User: The target is the S23 ribosomal protein from Bacteroidota: MAYTYGFEKLKVWQNSIALVKTIYCCTRNFPNEEKFGITSQIRRSSLSVPTNISEGVSRKTPKDQAHFTTIAYSSLTETLNLLIIAKELSLMNEDDYARCRKQVEEVSFLLNNLRKSQQP

The starting minibinder is: SLVDEALDALRQLIKNGGDFTDQMRLAARYYVLVRAEEDDPDAANDPDSPSAKAFDEAWALLDAAYDSQ

Folding the sequences together gives this model.
């Protein structure tokens, strides 16, 4: 890669990528019957987080930036909800859940800070 | 076009067994470039928009690459 985009330097984006990696690792051994169920849903919602962060920071106005940061936060909330469901269904053990949950909380904190910086 | 180049770079990185984090970086670049061609900031919520299709396409590539290894 010859160039680094601005979103790649953001701590919130980097942490959201780490969360996605952890989720892929934790869901790798979910039963095959969940491949197009919760496995697909949690992986998609988690990837939506960094995707919307990158979209938002490339926008020109604070209003547009905040819009995509809000979508990223909603995707993070969906990801947490699916993590809780996976734990409650015994698809994800407590250690894996705790690791993902901690990363969700870290990303949530950074998203809140990002959103505040986009307020007029 | 930058959009075509970004998608080709992602496909090439996957083919060459590149790092998953780098695959996600290229997918994000592809998505941002597709979004840059759209006027409507709400297009990301439209499942038929070019950016919604780009997300689904990039996602399918990443997911297939991860599970095949």

Where do they meet?

Advisor: The binder's second and third helices cover a mostly helical target surface, where Phe7, Trp13, Ile17, Tyr24 and Leu47 lie among charged residues such as Glu8, Arg43, Arg44 and Glu55. All structures and binding effects here are predictions, so experiments might show something different.

User: Binder Met24, in helix 2, rests against target Ile17, Val20, Lys21 and Leu47. What does Met24 to Phe do?

Advisor: It is predicted to weaken binding sharply, leaving no reliable pose. A rigid ring probably fits poorly where methionine can bend.

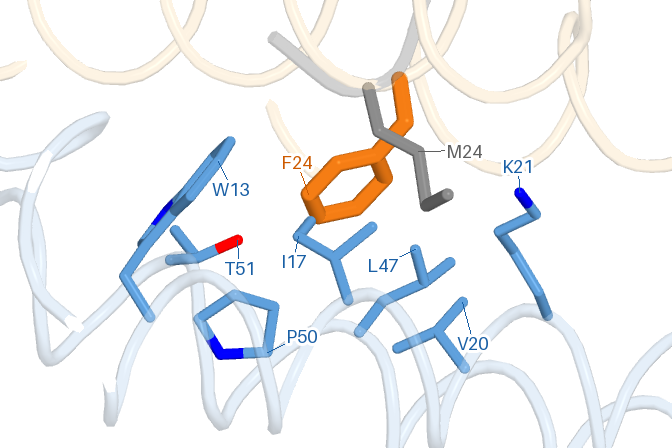
Met24 to Phe near target Ile17, Val20 and Leu47, with the old side chain gray, the new orange and target residues blue. Dashes in these pictures mark polar contacts in a single prediction; the text counts only contacts that most of the models share.

User: Binder Phe20 touches target Tyr24, Phe55 covers target Arg44, Leu47, Ser48 and Thr51, and Asp56 pairs with that arginine. What about Phe20 to Leu, Phe55 to Arg and Asp56 to Lys?

Advisor: The modelled interaction gets weaker than the start's, and the placement is uncertain. The new positive charges may repel target Arg44, though no substitution is isolated.

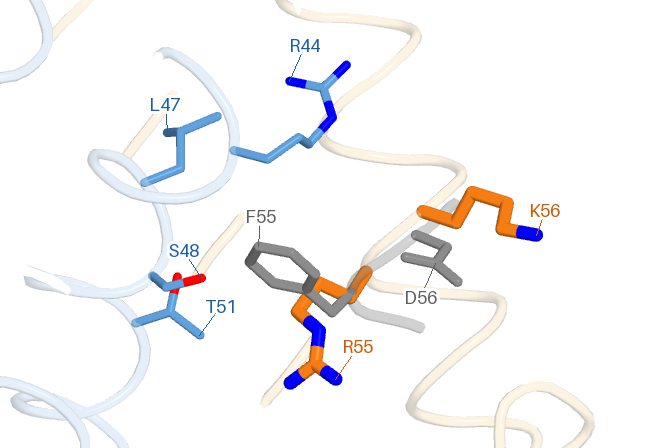
Phe55 to Arg and Asp56 to Lys near target Arg44 and Leu47.

User: Binder Thr21 aside, what about Arg29 to Ile, Tyr31 to Phe and Tyr66 to Phe? The originals respectively contact target Tyr5 and Glu8, Thr51 and Glu55, and Tyr24 and Arg28.

Advisor: This design is less likely to bind, by the model. Ile29 touches target Met1 and Tyr5, Phe31 keeps only Thr51, and Phe66 adds target Cys25. Losing the Glu8 salt bridge may contribute.

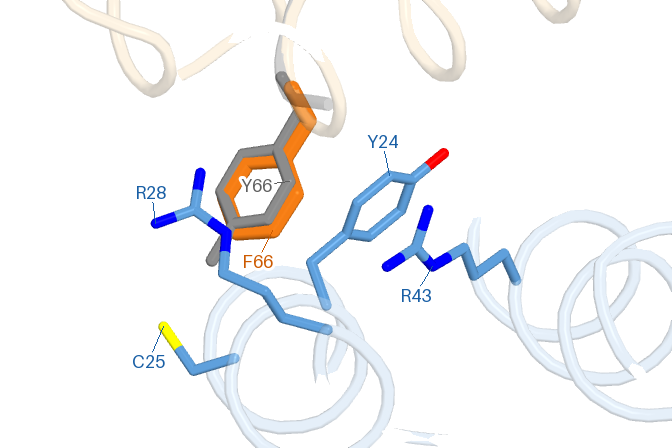
Tyr66 to Phe near target Tyr24, Cys25 and Arg28.

User: Binder Thr21 hydrogen-bonds to target Lys21. How does Thr21 to Asp fare?

Advisor: Predicted binding weakens, with no dependable pose. Aspartate could in principle pair with lysine, so the contacts don't explain this.

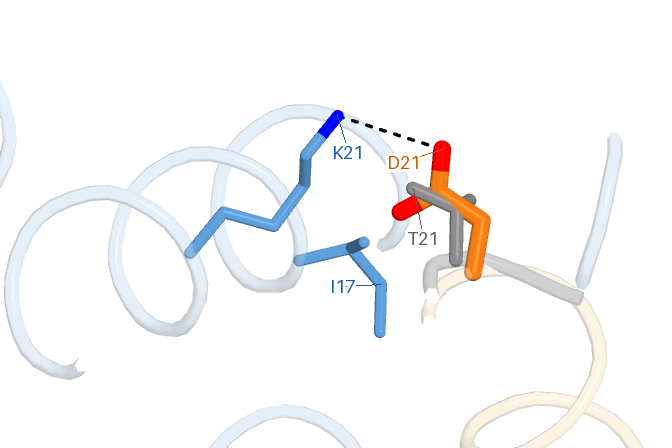
Thr21 to Asp near target Ile17 and Lys21.

User: Binder Arg25 touches target Trp13 and pairs with Glu8. What about Arg25 to Leu, plus Tyr31 to Phe and Tyr66 to Arg at those same interface tyrosines?

Advisor: The modelled interaction gets much weaker, and the binder's position is unclear. A lost salt bridge and repulsion from target Arg28 are both plausible causes.

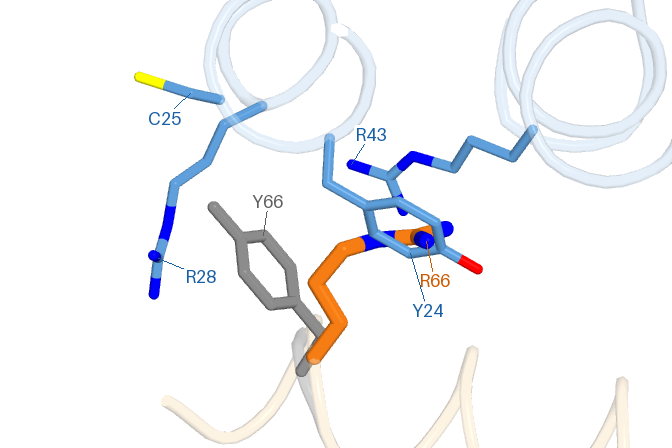
Tyr66 to Arg, overlaid on the earlier pose, near target Tyr24 and Arg28.

User: And Tyr66 to Glu alone, replacing the helix 3 ring against target Tyr24 and Arg28?

Advisor: By the model, binding is far less likely, with no clear arrangement. Glutamate could complement the arginine, so ring packing seems to matter more than charge here.

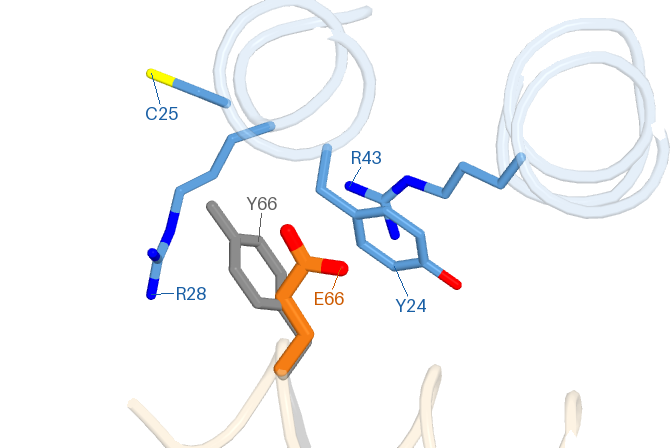
Tyr66 to Glu, overlaid on the earlier pose, near target Tyr24 and Arg28.

User: Next door, binder Asp67 forms a salt bridge with target Arg43. What does Asp67 to Gln do?

Advisor: It is predicted to weaken binding greatly, and no trustworthy pose emerges. Neutral glutamine probably cannot replace the charge pairing. The start remains the best design so far.

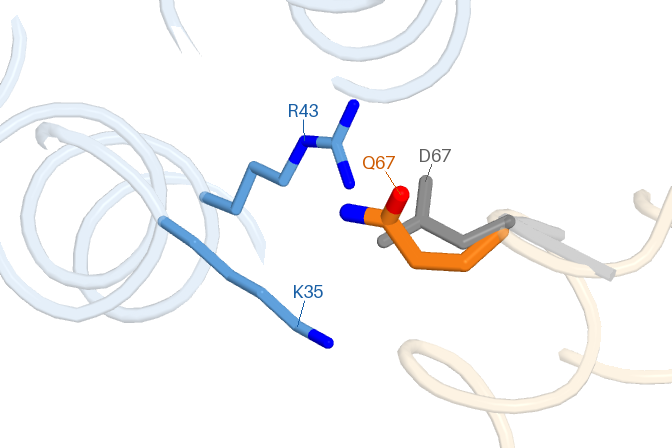
Asp67 to Gln near target Lys35 and Arg43.

User: Binder Ala28, in helix 2, touches target Phe7. What about Ala28 to Asn?

Advisor: The modelled interaction gets stronger, making this the best design so far. Asn28 lies against target Phe7 and Trp13 and hydrogen-bonds to Trp13 and Ser54. Its compact amide apparently reaches polar groups that alanine cannot satisfy.

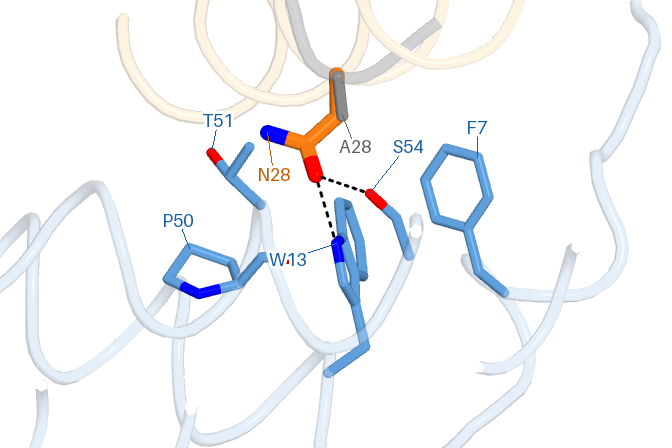
Ala28 to Asn near target Phe7, Trp13 and Ser54.

User: With Asn28 carried forward, binder Asp67 pairs with target Lys35 and Arg43. How does Asp67 to Trp fare?

Advisor: Predicted binding falls steeply, without a settled pose. As with glutamine, losing the negative charge is the likely cost.

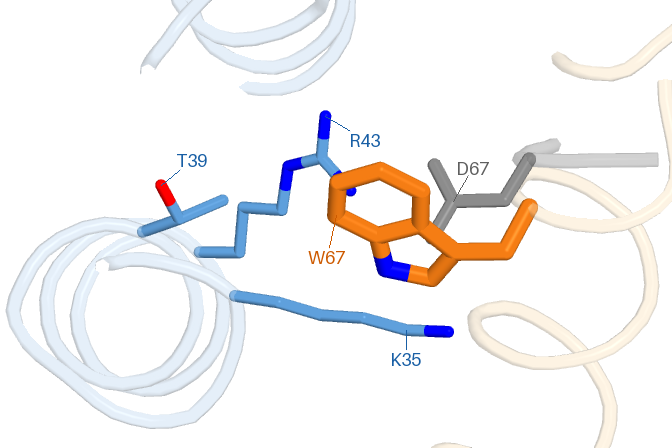
Asp67 to Trp near target Lys35, Thr39 and Arg43.

User: Binder Arg35 pairs with target Glu55 but sits near the target's positive Arg59. What about Arg35 to Phe?

Advisor: This design is much less likely to bind, by the model, and cannot be placed reliably. The salt bridge probably outweighs any repulsion.

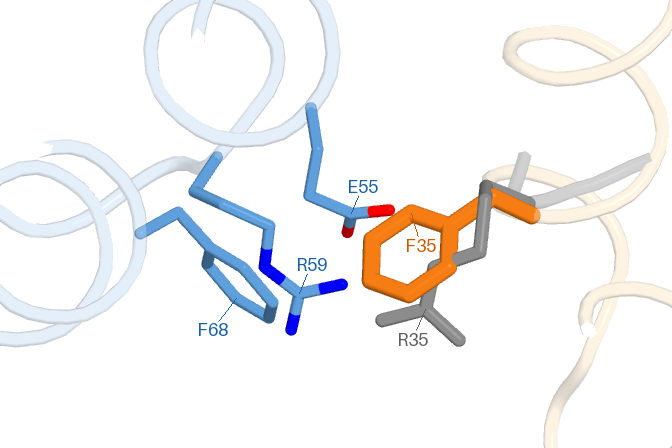
Arg35 to Phe, overlaid on the earlier pose, near target Glu55 and Arg59.

User: What does Asn28 to Tyr do, replacing the amide bonded to target Trp13 and Ser54?

Advisor: It is predicted to weaken binding substantially. The ring touches target Phe7, Trp13, Ile17, Pro50 and Thr51 and hydrogen-bonds to Leu47's backbone, but both original hydrogen bonds disappear. Binder Arg25, Tyr31 and Val32 also lose contacts, suggesting that the bulk disturbs how helix 2 sits.

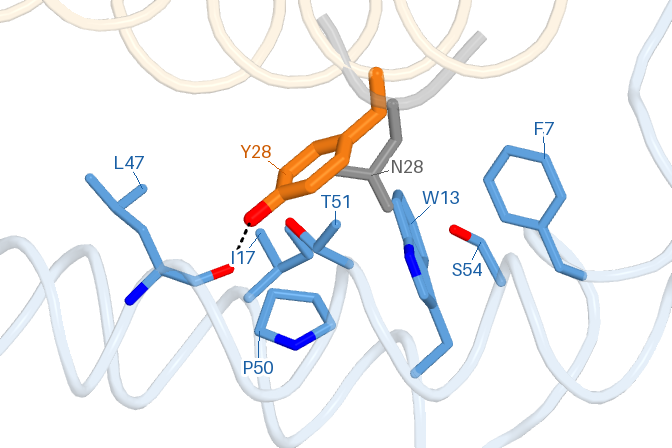
Asn28 to Tyr near target Phe7, Trp13 and Leu47.

User: Binder Leu33 only grazes target Tyr5. And Leu33 to Glu?

Advisor: Binding becomes more likely, by the model. Glu33 rests against Tyr5 and hydrogen-bonds to it, probably securing a loose contact, while binder Tyr66 gains a backbone hydrogen bond to target Arg28. The best design so far now carries Asn28 and Glu33.

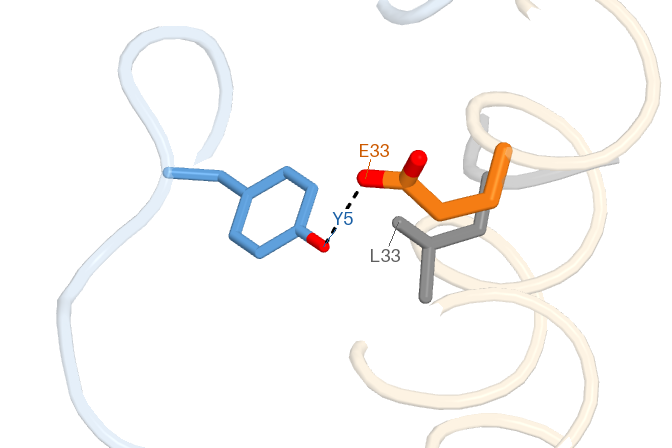
Leu33 to Glu beside target Tyr5.

User: Binder Thr21 now just brushes target Ile17 and Lys21, Tyr31 meets target Thr51 and Glu55, and Glu33 holds target Tyr5. What about Thr21 to Tyr, Tyr31 to Asn and Glu33 to Leu?

Advisor: The modelled interaction gets far weaker, with no convincing pose. Added bulk, lost ring packing and the missing hydrogen bond could each contribute.

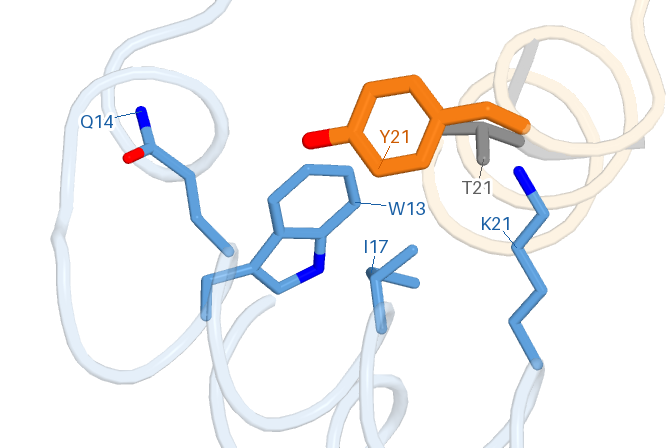
Thr21 to Tyr, overlaid on the earlier pose, near target Ile17 and Lys21.

User: And Tyr31 to Ser alone, at that contact with target Thr51 and Glu55?

Advisor: It is predicted to weaken binding severely, leaving the geometry uncertain. Serine keeps a hydroxyl but is probably too short to cover this surface.

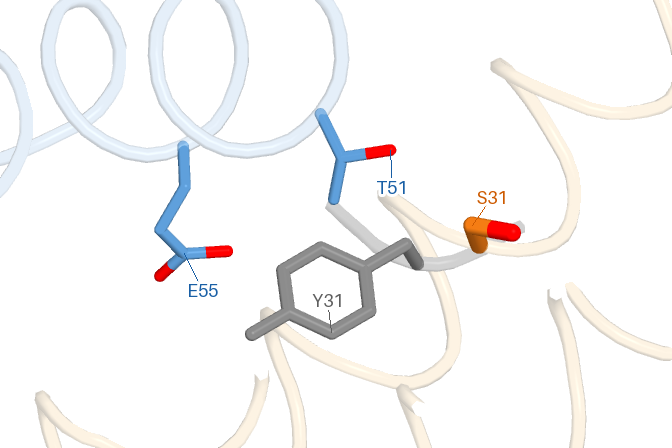
Tyr31 to Ser near target Thr51 and Glu55.

User: Binder Asn28 now hydrogen-bonds to target Trp13, Ser54 and the backbone of Thr51. What does Asn28 to Ala do?

Advisor: The design is less likely to bind, by the model. Ala28 touches only target Phe7, and although binder Arg25 regains its salt bridge to target Glu8, the amide's hydrogen bonds seem worth more.

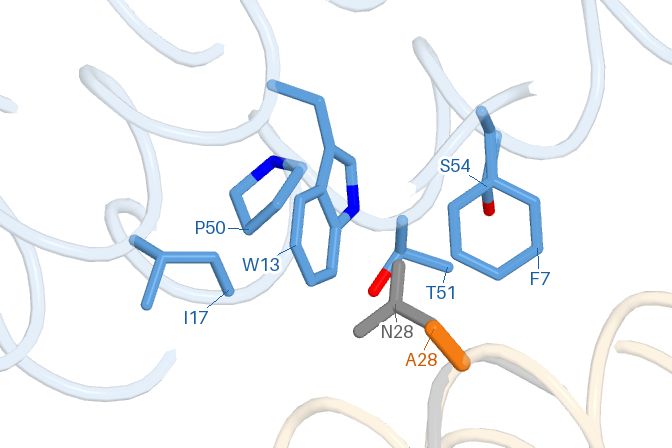
Asn28 to Ala near target Phe7, Trp13 and Ser54.

User: What about Asn28 to Ala, Glu33 to Ala and Tyr66 to Asp together? The first two originals make the hydrogen bonds described, and Tyr66 contacts target Tyr24, Cys25 and Arg28.

Advisor: Predicted binding weakens drastically, and the pose is unresolved. The drop exceeds that for Ala28 alone, so the other substitutions probably add to it. The best design so far is unchanged.

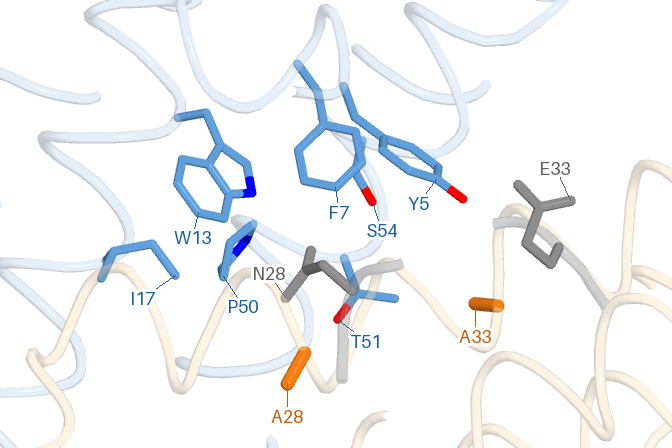
Asn28 to Ala and Glu33 to Ala, overlaid on the earlier pose, near target Tyr5 and Trp13.

User: Binder Met24 still meets target Ile17, Val20, Lys21 and Leu47, Trp59 touches target Ser40, Arg44 and Leu47, and Asp63 pairs with target Arg43. What about Met24 to Leu, Trp59 to Leu and Asp63 to Thr?

Advisor: Together they are predicted to strengthen binding, and all are kept. Leu24 touches target Ile17 and Val20, Leu59 lies against target Arg43, Arg44 and Leu47, and Thr63 hydrogen-bonds to target Tyr24. The leucines may fit these nonpolar surfaces, including the arginine stems, more comfortably, but no single substitution can take the credit.

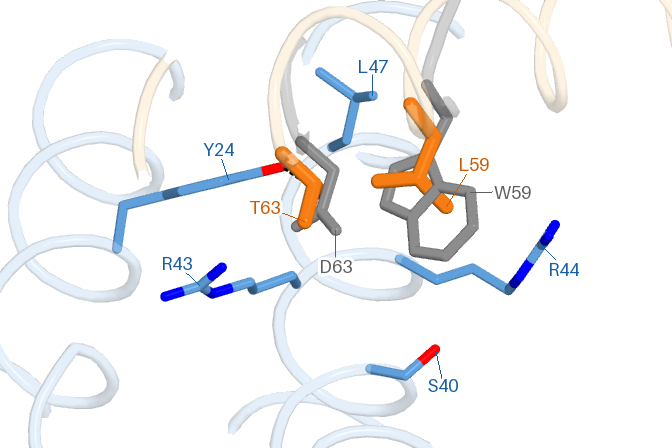
Trp59 to Leu and Asp63 to Thr near target Tyr24, Arg43 and Arg44.

User: Which design is best overall?

Advisor: The one with Leu24, Asn28, Glu33, Leu59 and Thr63, which has a confidently modelled interface and is predicted to be far more likely to bind than the start: SLVDEALDALRQLIKNGGDFTDQLRLANRYYVEVRAEEDDPDAANDPDSPSAKAFDEALALLTAAYDSQ

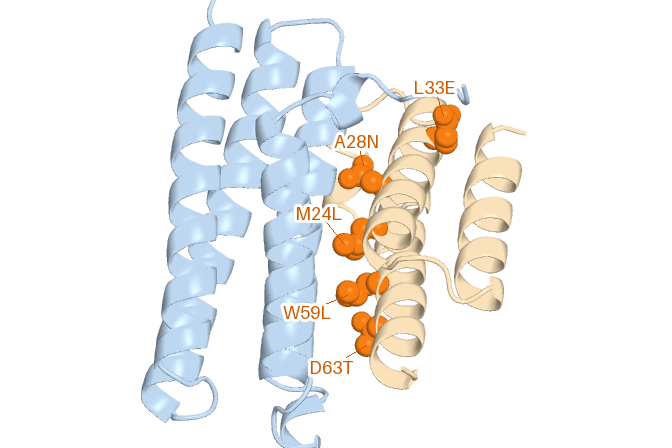
The final complex, target pale blue and binder pale orange, with side chains that differ from the start as orange spheres.

User: What does this target want from a binder?

Advisor: On binder helix 2, the predictions favor a flexible or compact aliphatic residue at 24, a small amide at 28 for target Trp13 and Ser54, tyrosine at 31, glutamate at 33 for target Tyr5, and arginine at 35 for target Glu55. On helix 3, they favor a ring at 66 against target Tyr24 and Arg28, and a negative charge at 67 for target Arg43. Binder Phe55, Asp56, Leu59 and Thr63 also appear to suit the site, though that evidence comes only from combined substitutions.

The predictions disfavor bulky rings at 24 and 28, aspartate at 21, removing the rings at 31 and 66, breaking the salt bridges at 35 and 67, and probably positive charges facing the target's arginines.